Target, a bacterial DUF4390 domain-containing protein: MGFTMRACKKPRWLAVLLLGGVLSGLAAQADFKVTRISPRVADGELVLSGTLELGLTSKVEEALSKGIPIDVIIDVSLYRKRPLIWDRLMQSWVMRRGISYHALSRQYLVAGHRPDAVESFTSLQAALAGMGTLEELKLPLNELPYGEDTYYVSVRASLDVEALPAPLRPVAYTSLAWHLNSGWTEWYVQH

Starting design, an 88-residue minibinder: SEEKKRLKQELEDLPDELLRVLKRLIKRAKRRGDEEAYRKAMSYKGEIAEYFSQLPQGPGAPAQMSEEEIERVMRKVREMLKKFRKDE

Predicted structure:
Amino acid sequence: MGFTMRACKKPRWLAVLLLGGVLSGLAAQADFKVTRISPRVADGELVLSGTLELGLTSKVEEALSKGIPIDVIIDVSLYRKRPLIWDRLMQSWVMRRGISYHALSRQYLVAGHRPDAVESFTSLQAALAGMGTLEELKLPLNELPYGEDTYYVSVRASLDVEALPAPLRPVAYTSLAWHLNSGWTEWYVQH
Amino acid sequence: SEEKKRLKQELEDLPDELLRVLKRLIKRAKRRGDEEAYRKAMSYKGEIAEYFSQLPQGPGAPAQMSEEEIERVMRKVREMLKKFRKDE
Repeated sequence: MGFTMRACKKPRWLAVLLLGGVLSGLAAQADFKVTRISPRVADGELVLSGTLELGLTSKVEEALSKGIPIDVIIDVSLYRKRPLIWDRLMQSWVMRRGISYHALSRQYLVAGHRPDAVESFTSLQAALAGMGTLEELKLPLNELPYGEDTYYVSVRASLDVEALPAPLRPVAYTSLAWHLNSGWTEWYVQH
Repeated sequence: SEEKKRLKQELEDLPDELLRVLKRLIKRAKRRGDEEAYRKAMSYKGEIAEYFSQLPQGPGAPAQMSEEEIERVMRKVREMLKKFRKDE
């Protein structure tokens, strides 16, 4: 009963989709995307490996170049699937990573990749790639997953507008240039 | 609010209990070869499926509900649980 009008567009739009995809690639990656997360459970911990694409808009890049630090929030939620009923939220974690630019040394500093670690990069692209890399991020579990149940993690990366200087917040709340949010994506936990 | 947080916790726990009761009823009917009990348990499964299909699906469903919606769902789940437990 749900197949009313959408079927008539699919076979005729392949060429349009290909052209749209090319144009999107030329417009640069000015948004956040969770591209791959490989969650697993080991030693009472949820362990995440993967990548986040953290494309900044020119407005945010300009602010960063002027010394305004930019924070990214990484939200992780663990769910258990249930028959007939919505998925049960088991646990949530919130992580923060920051990037700042130091004009005298011409380096980008990324904090929060590991506890008490700050990494420096000579290019913004390298810094964003480093900031978006998850290398066996270990998150303690309150409850061990049952081996036969299906679990997944939902992951979102977003620019933290609240961490901006107070004069910028009203502009950031009302400007698409400051609304960088990957949305939630789901990644199944390997048994 | 603190009341809304408490309701959301109960909204996660109580449906698990409903599913556990259903699972026990099905398992017992199979073990005993009791066709009438099995059909009744399948009817209960259908009640759950029909009701929950009307609600938001997937992750974050309880977070999208108002306090009034949460209370309605909790009342319905408790009603089903009471009904199913009579056969336990």

The site centres on a hydrophobic target loop, P83 through L84 and I85 to W86, flanked by positively charged R80, R82 and R88. The starting binder surrounds this loop with nonpolar side chains and meets the arginines with acidic residues on helix 1. All structures and outcomes here come from computation, not measurement. Edits always refer to binder residues, and the parent sequence is the best design so far.

## Mutant 1

What does E12→Q/G58→R do?

Prediction: The pair is expected to leave binding about unchanged. In helix 1, Q12 loses the salt bridge to target R82 but gains a hydrogen bond to the backbone of target L89, perhaps compensating. Binder loop residue R58 finds no lasting partner. The parent sequence stays.

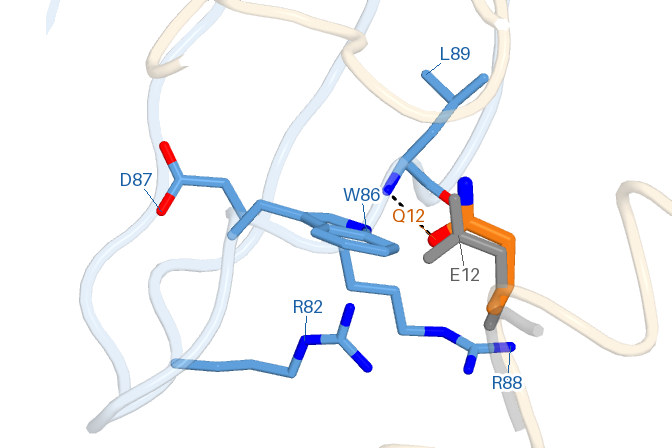
E12→Q near target R82, W86 and R88, with the old side chain gray, the new one orange and target residues blue. These views use one predicted model apiece and draw its polar contacts as dashes; the text follows the consensus of the predictions, so the two can differ.

## Mutant 2

How does L19→Y/P59→N fare?

Prediction: It is predicted to diminish binding and is dropped. L19 in helix 1 rests against target R82, P83 and I85, and loop residue P59 against target Y79, Y152 and E186. The mutant cannot be placed reliably, so its contacts offer no explanation.

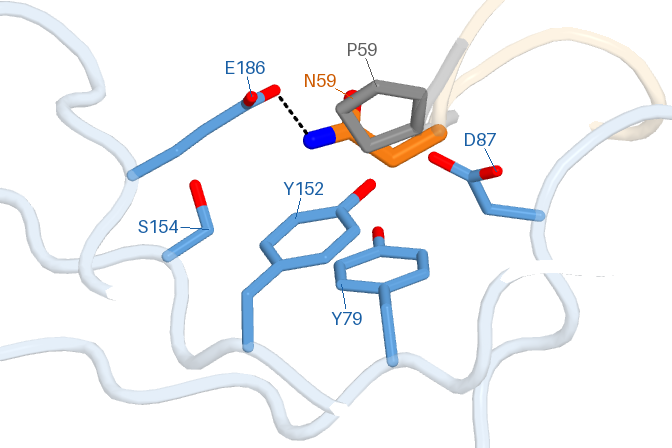
P59→N near target Y79, Y152 and E186.

## Mutant 3

What follows from F52→A/L55→Y?

Prediction: Modelled binding diminishes, and neither edit is kept. F52 in helix 2 covers target I85 and W86, and loop residue L55 also meets that tryptophan. Shrinking one while enlarging the other may distort this pocket, though the mutant's placement is uncertain.

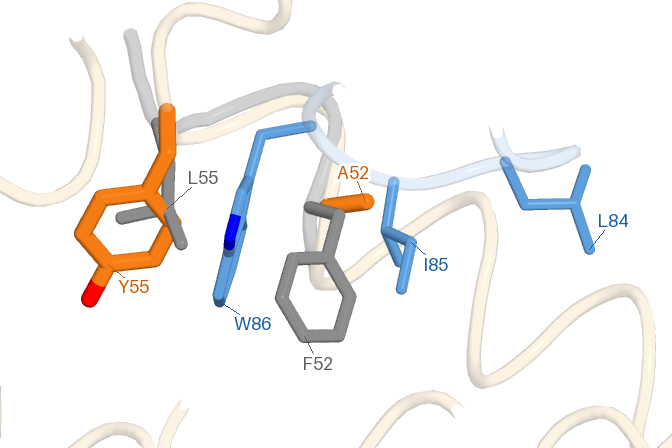
F52→A/L55→Y near target L84, I85 and W86.

## Mutant 4

What about L55→V/Q57→K/V73→I?

Prediction: These edits are predicted to boost binding and enter the parent sequence. V55 in the loop and I73 in helix 3 retain contact with target W86. Where Q57 has no steady partner, K57 lies against target L84 and W86 and forms a backbone hydrogen bond with target D87. That may help, but no edit is tested alone.

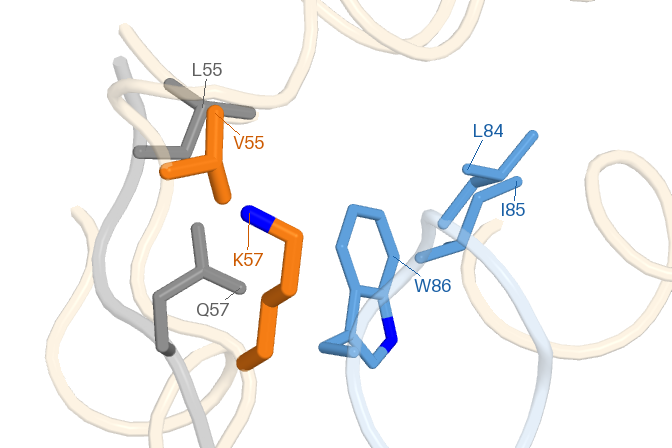
L55→V/Q57→K near target L84, I85 and W86.

## Mutant 5

How does P15→L/L19→Y compare?

Prediction: A boost in binding is predicted, and both helix 1 edits carry forward. L15 keeps proline's contacts with target I85 and W86, while Y19 mainly meets target P83. Binder E12 and A61 gain contact with target W86. Replacing proline may regularize the helix, although the two effects cannot be separated.

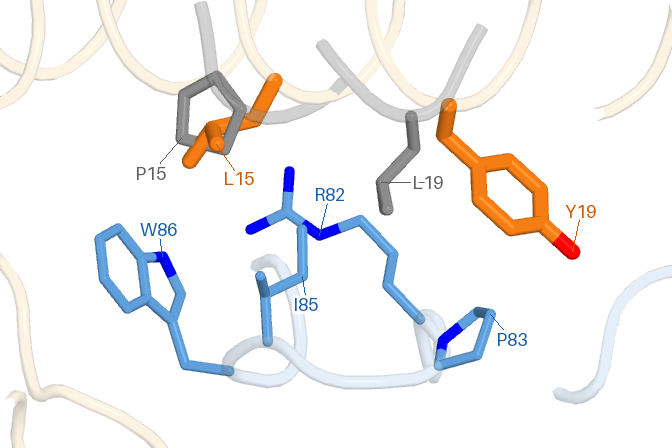
P15→L/L19→Y near target R82, P83, I85 and W86.

## Mutant 6

What is the effect of K23→H/F52→Y?

Prediction: The pair is predicted to diminish binding, so the parent sequence stands. In helix 1, H23 gives up lysine's salt bridge to target E148. Y52 still touches target I85 but loses W86, possibly because its hydroxyl suits the nonpolar pocket poorly. Either loss could matter.

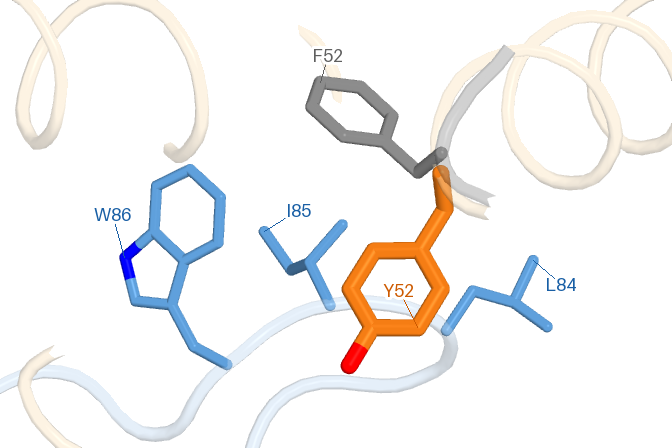
F52→Y near target L84, I85 and W86, with the old binder overlaid on the new pose.

## Mutant 7

What does K8→M do?

Prediction: Computed binding holds roughly level, and the edit is not kept. Neither side chain at this helix 1 position engages the target consistently.

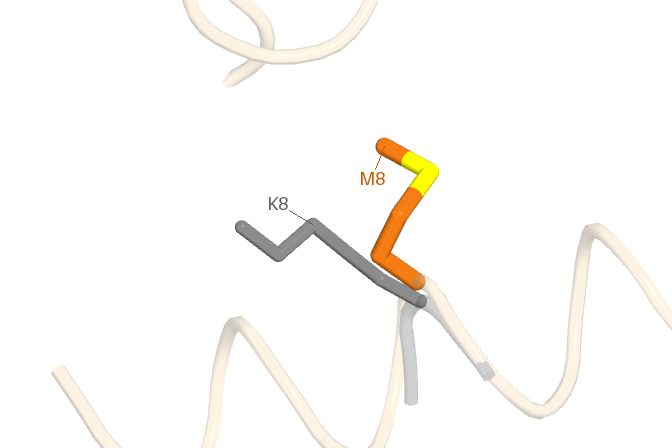
K8→M, with no target residue close enough to draw.

## Mutant 8

How does Q64→N fare?

Prediction: It is predicted to boost binding and joins the parent sequence. Neither residue at this loop position holds onto the target. However, binder G58 and G60 gain backbone hydrogen bonds with target D87, while binder M65 leaves target W86. The shorter side chain may act indirectly by reshaping the loop.

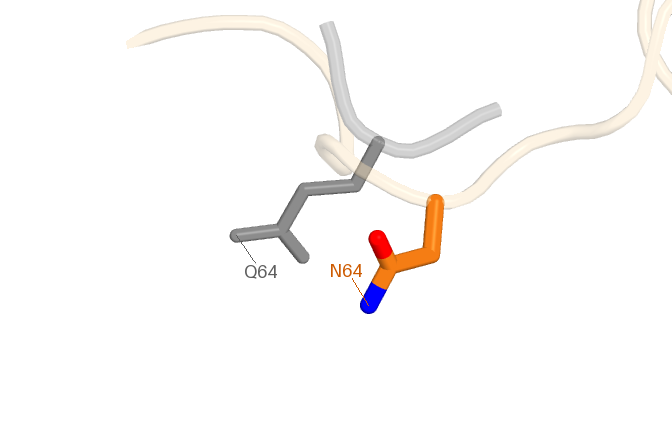
Q64→N, with no target residue near enough to show.

## Mutant 9

What happens with M80→L?

Prediction: Binding is predicted to diminish, and methionine stays. This helix 3 position has no stable target contact before or after. Yet the glycines' bonds to target D87 disappear, as does binder K23's salt bridge to target E148, suggesting an effect transmitted through the binder's fold.

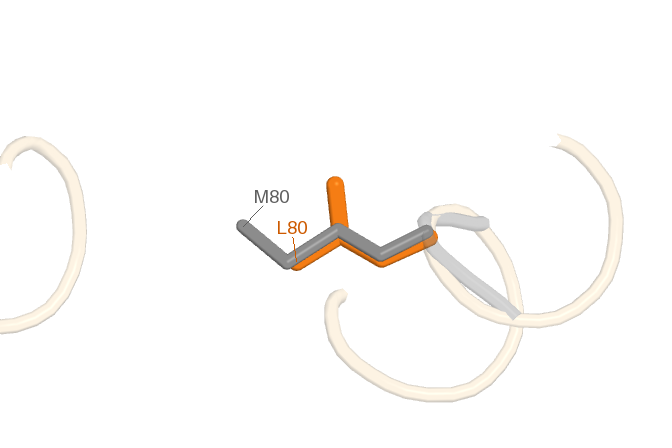
Binder edit M80→L, with no target residue within drawing range.

## Mutant 10

What follows from G58→Y?

Prediction: This edit diminishes modelled binding and is discarded. Glycine's backbone bond to target D87 gives way to glancing contact with target W86 and D87. The loop may need a conformation that glycine adopts more easily.

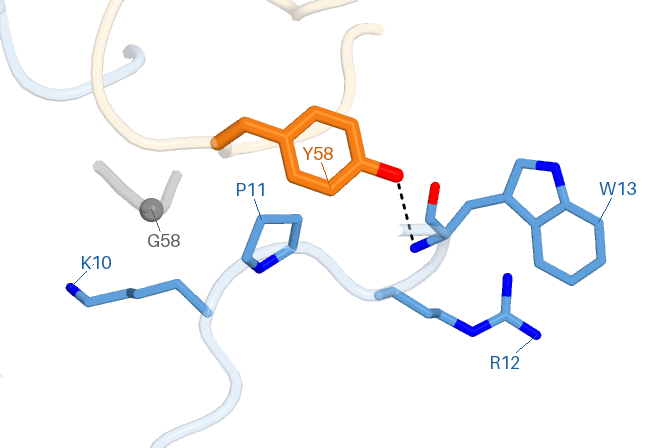
G58→Y with target K10, P11, R12 and W13, the old binder overlaid on the new pose.

## Mutant 11

What about E12→D/Y19→L?

Prediction: Together they are predicted to boost binding, giving a new parent sequence. The shorter D12 retains the salt bridge to target R82 and hydrogen bond to target W86, and adds a backbone hydrogen bond to R82. L19 trades tyrosine's hydrogen bond to target P83 for packing against target R82, still touching P83 and I85. Either edit could improve the fit.

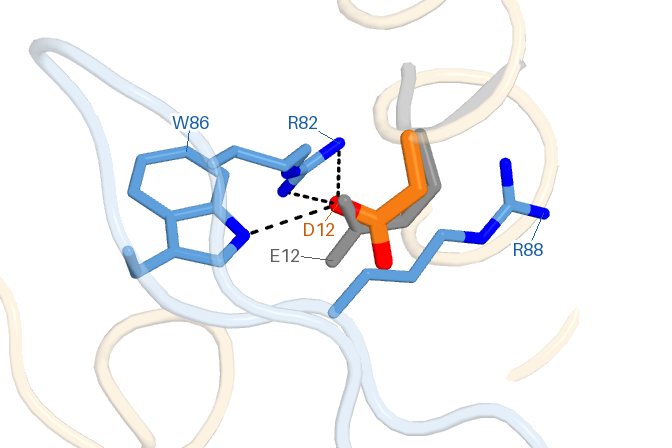
E12→D near target R82, W86 and R88.

## Mutant 12

How does D16→W/I48→L/G60→V compare?

Prediction: It is predicted to diminish binding sharply and is dropped. In the parent sequence, D16 pairs with target R80, R82 and R88, I48 in helix 2 touches target L84, and G60 bonds to target D87. Removing the helix 1 charge is a plausible cause, but the edits are combined and no reliable pose emerges.

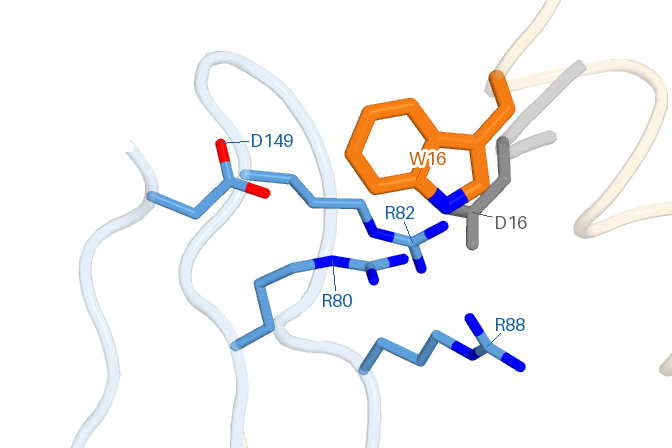
D16→W near target R80, R82 and R88.

## Mutant 13

What does L19→K do?

Prediction: Expected binding diminishes greatly, so leucine stays. Its packing against target R82, P83 and I85 is lost, and lysine brings a positive charge near target R80. Repulsion probably compounds the loss of hydrophobic contact.

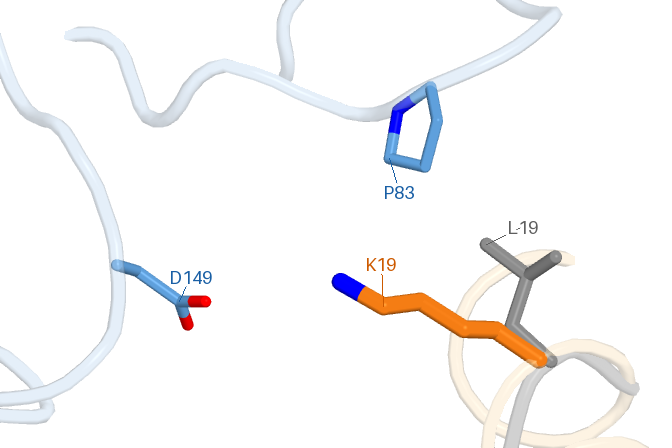
L19→K near target P83 and D149, with the old binder overlaid on the new pose.

## Mutant 14

What is the effect of D13→Q/G58→D?

Prediction: These edits are predicted to diminish binding and are set aside. Neutral Q13 in helix 1 loses the salt bridge to target R88, and D58 loses the backbone bond to target D87. The latter echoes G58→Y, though both edits may contribute.

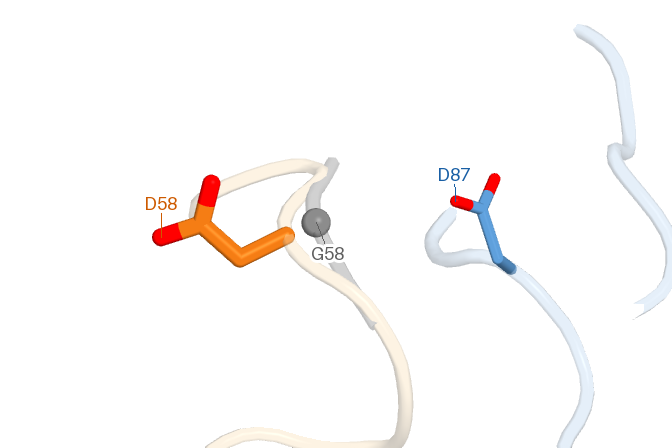
G58→D near target D87.

## Mutant 15

How does D12→P/G60→I fare?

Prediction: Modelled binding diminishes steeply, leaving the parent sequence in place. P12 cannot supply aspartate's salt bridge to target R82 or its hydrogen bond to target W86. Binder positions 58 and 60 also lose their bonds to target D87. Disrupting both regions may explain the large drop.

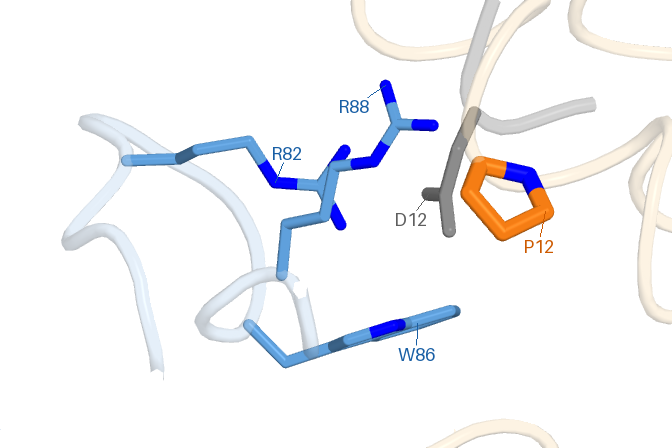
D12→P near target R82, W86 and R88.

## Mutant 16

What happens with D16→E/A61→I?

Prediction: The pair is predicted to diminish binding and is not adopted. E16 keeps salt bridges to target R80 and R82 but merely touches R88, which pairs with binder D12 instead. Loop residue I61 meets target W86, as alanine does. The longer acid may fit the arginines less well, or isoleucine may crowd the tryptophan.

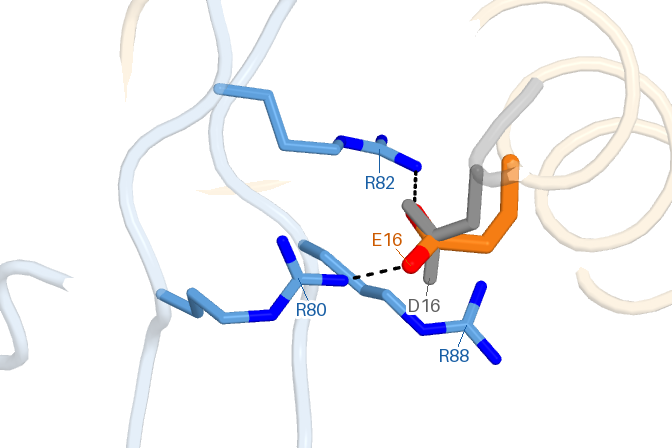
D16→E near target R80, R82 and R88.

## Mutant 17

What about L19→I/F52→R?

Prediction: Binding is predicted to diminish greatly, and both edits are dropped. The original residues both touch target I85, and F52 also covers target W86. Burying a charge there is probably costly, but without a dependable pose the cause remains uncertain.

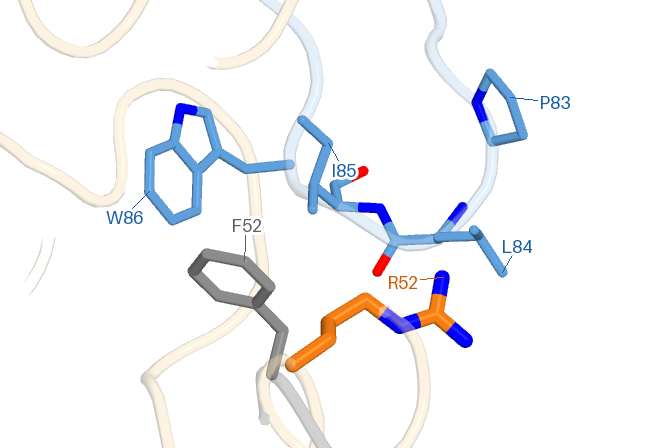
F52→R near target P83, L84, I85 and W86, with the mutant overlaid on the earlier design's pose.

## Mutant 18

What follows from F52→E/K57→L?

Prediction: This pair is predicted to diminish binding severely and is discarded. E52 keeps target I85 but loses W86, while position 57 moves from target L84 to W86. The binder shifts, its V55 leaves the tryptophan, and its glycines release target D87. A charge in the hydrophobic pocket is again a likely contributor.

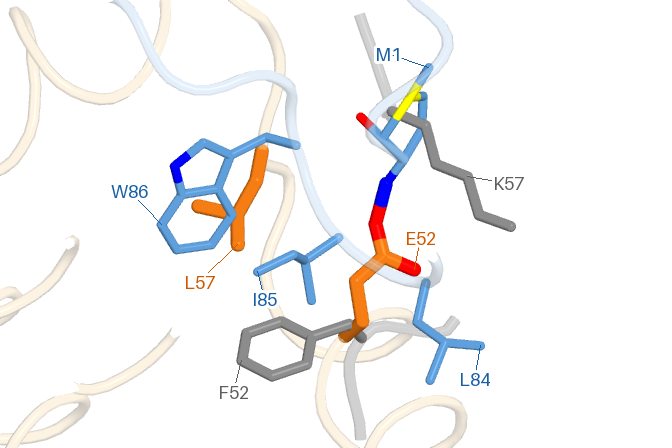
F52→E/K57→L near target L84, I85 and W86.

## What the target wants

The best design overall is mutant 11: SEEKKRLKQELDDLLDELLRVLKRLIKRAKRRGDEEAYRKAMSYKGEIAEYFSQVPKGPGAPANMSEEEIERIMRKVREMLKKFRKDE

It carries E12→D/P15→L/L55→V/Q57→K/Q64→N/V73→I, which together are predicted to boost binding greatly over the start, with a confidently modelled interface.

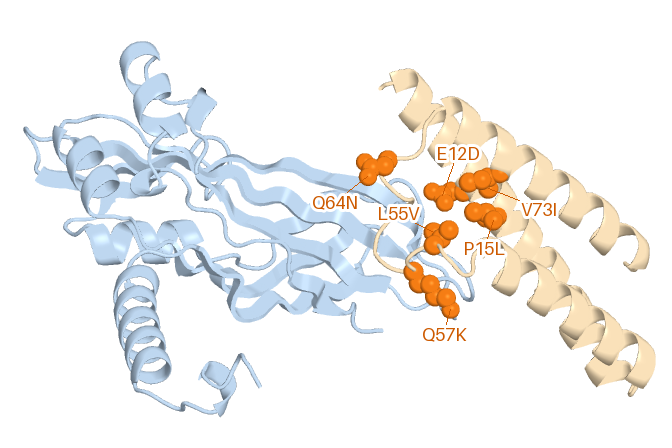
The final complex, with the target pale blue, the binder pale orange and side chains that differ from the start as orange spheres.

The predictions favor a nonpolar pocket around target P83 to W86, built from binder L11, L15, L19, I48, F52, V55, A61 and P62, with K45 and K57 lying against target L84. Beside it, they favor short acids at binder positions 12, 13 and 16 facing the target's arginines, and binder K23 opposite target E148. In the binder loop, they favor glycines at 58 and 60 for backbone bonding to target D87, apparently supported indirectly by binder N64 and M80.

Single edits argue against lysine at binder position 19, tyrosine at 58 and leucine at 80. Combined edits suggest, less directly, avoiding a small, polar or charged replacement for F52, a branched residue at 60, and removal of the helix 1 aspartates.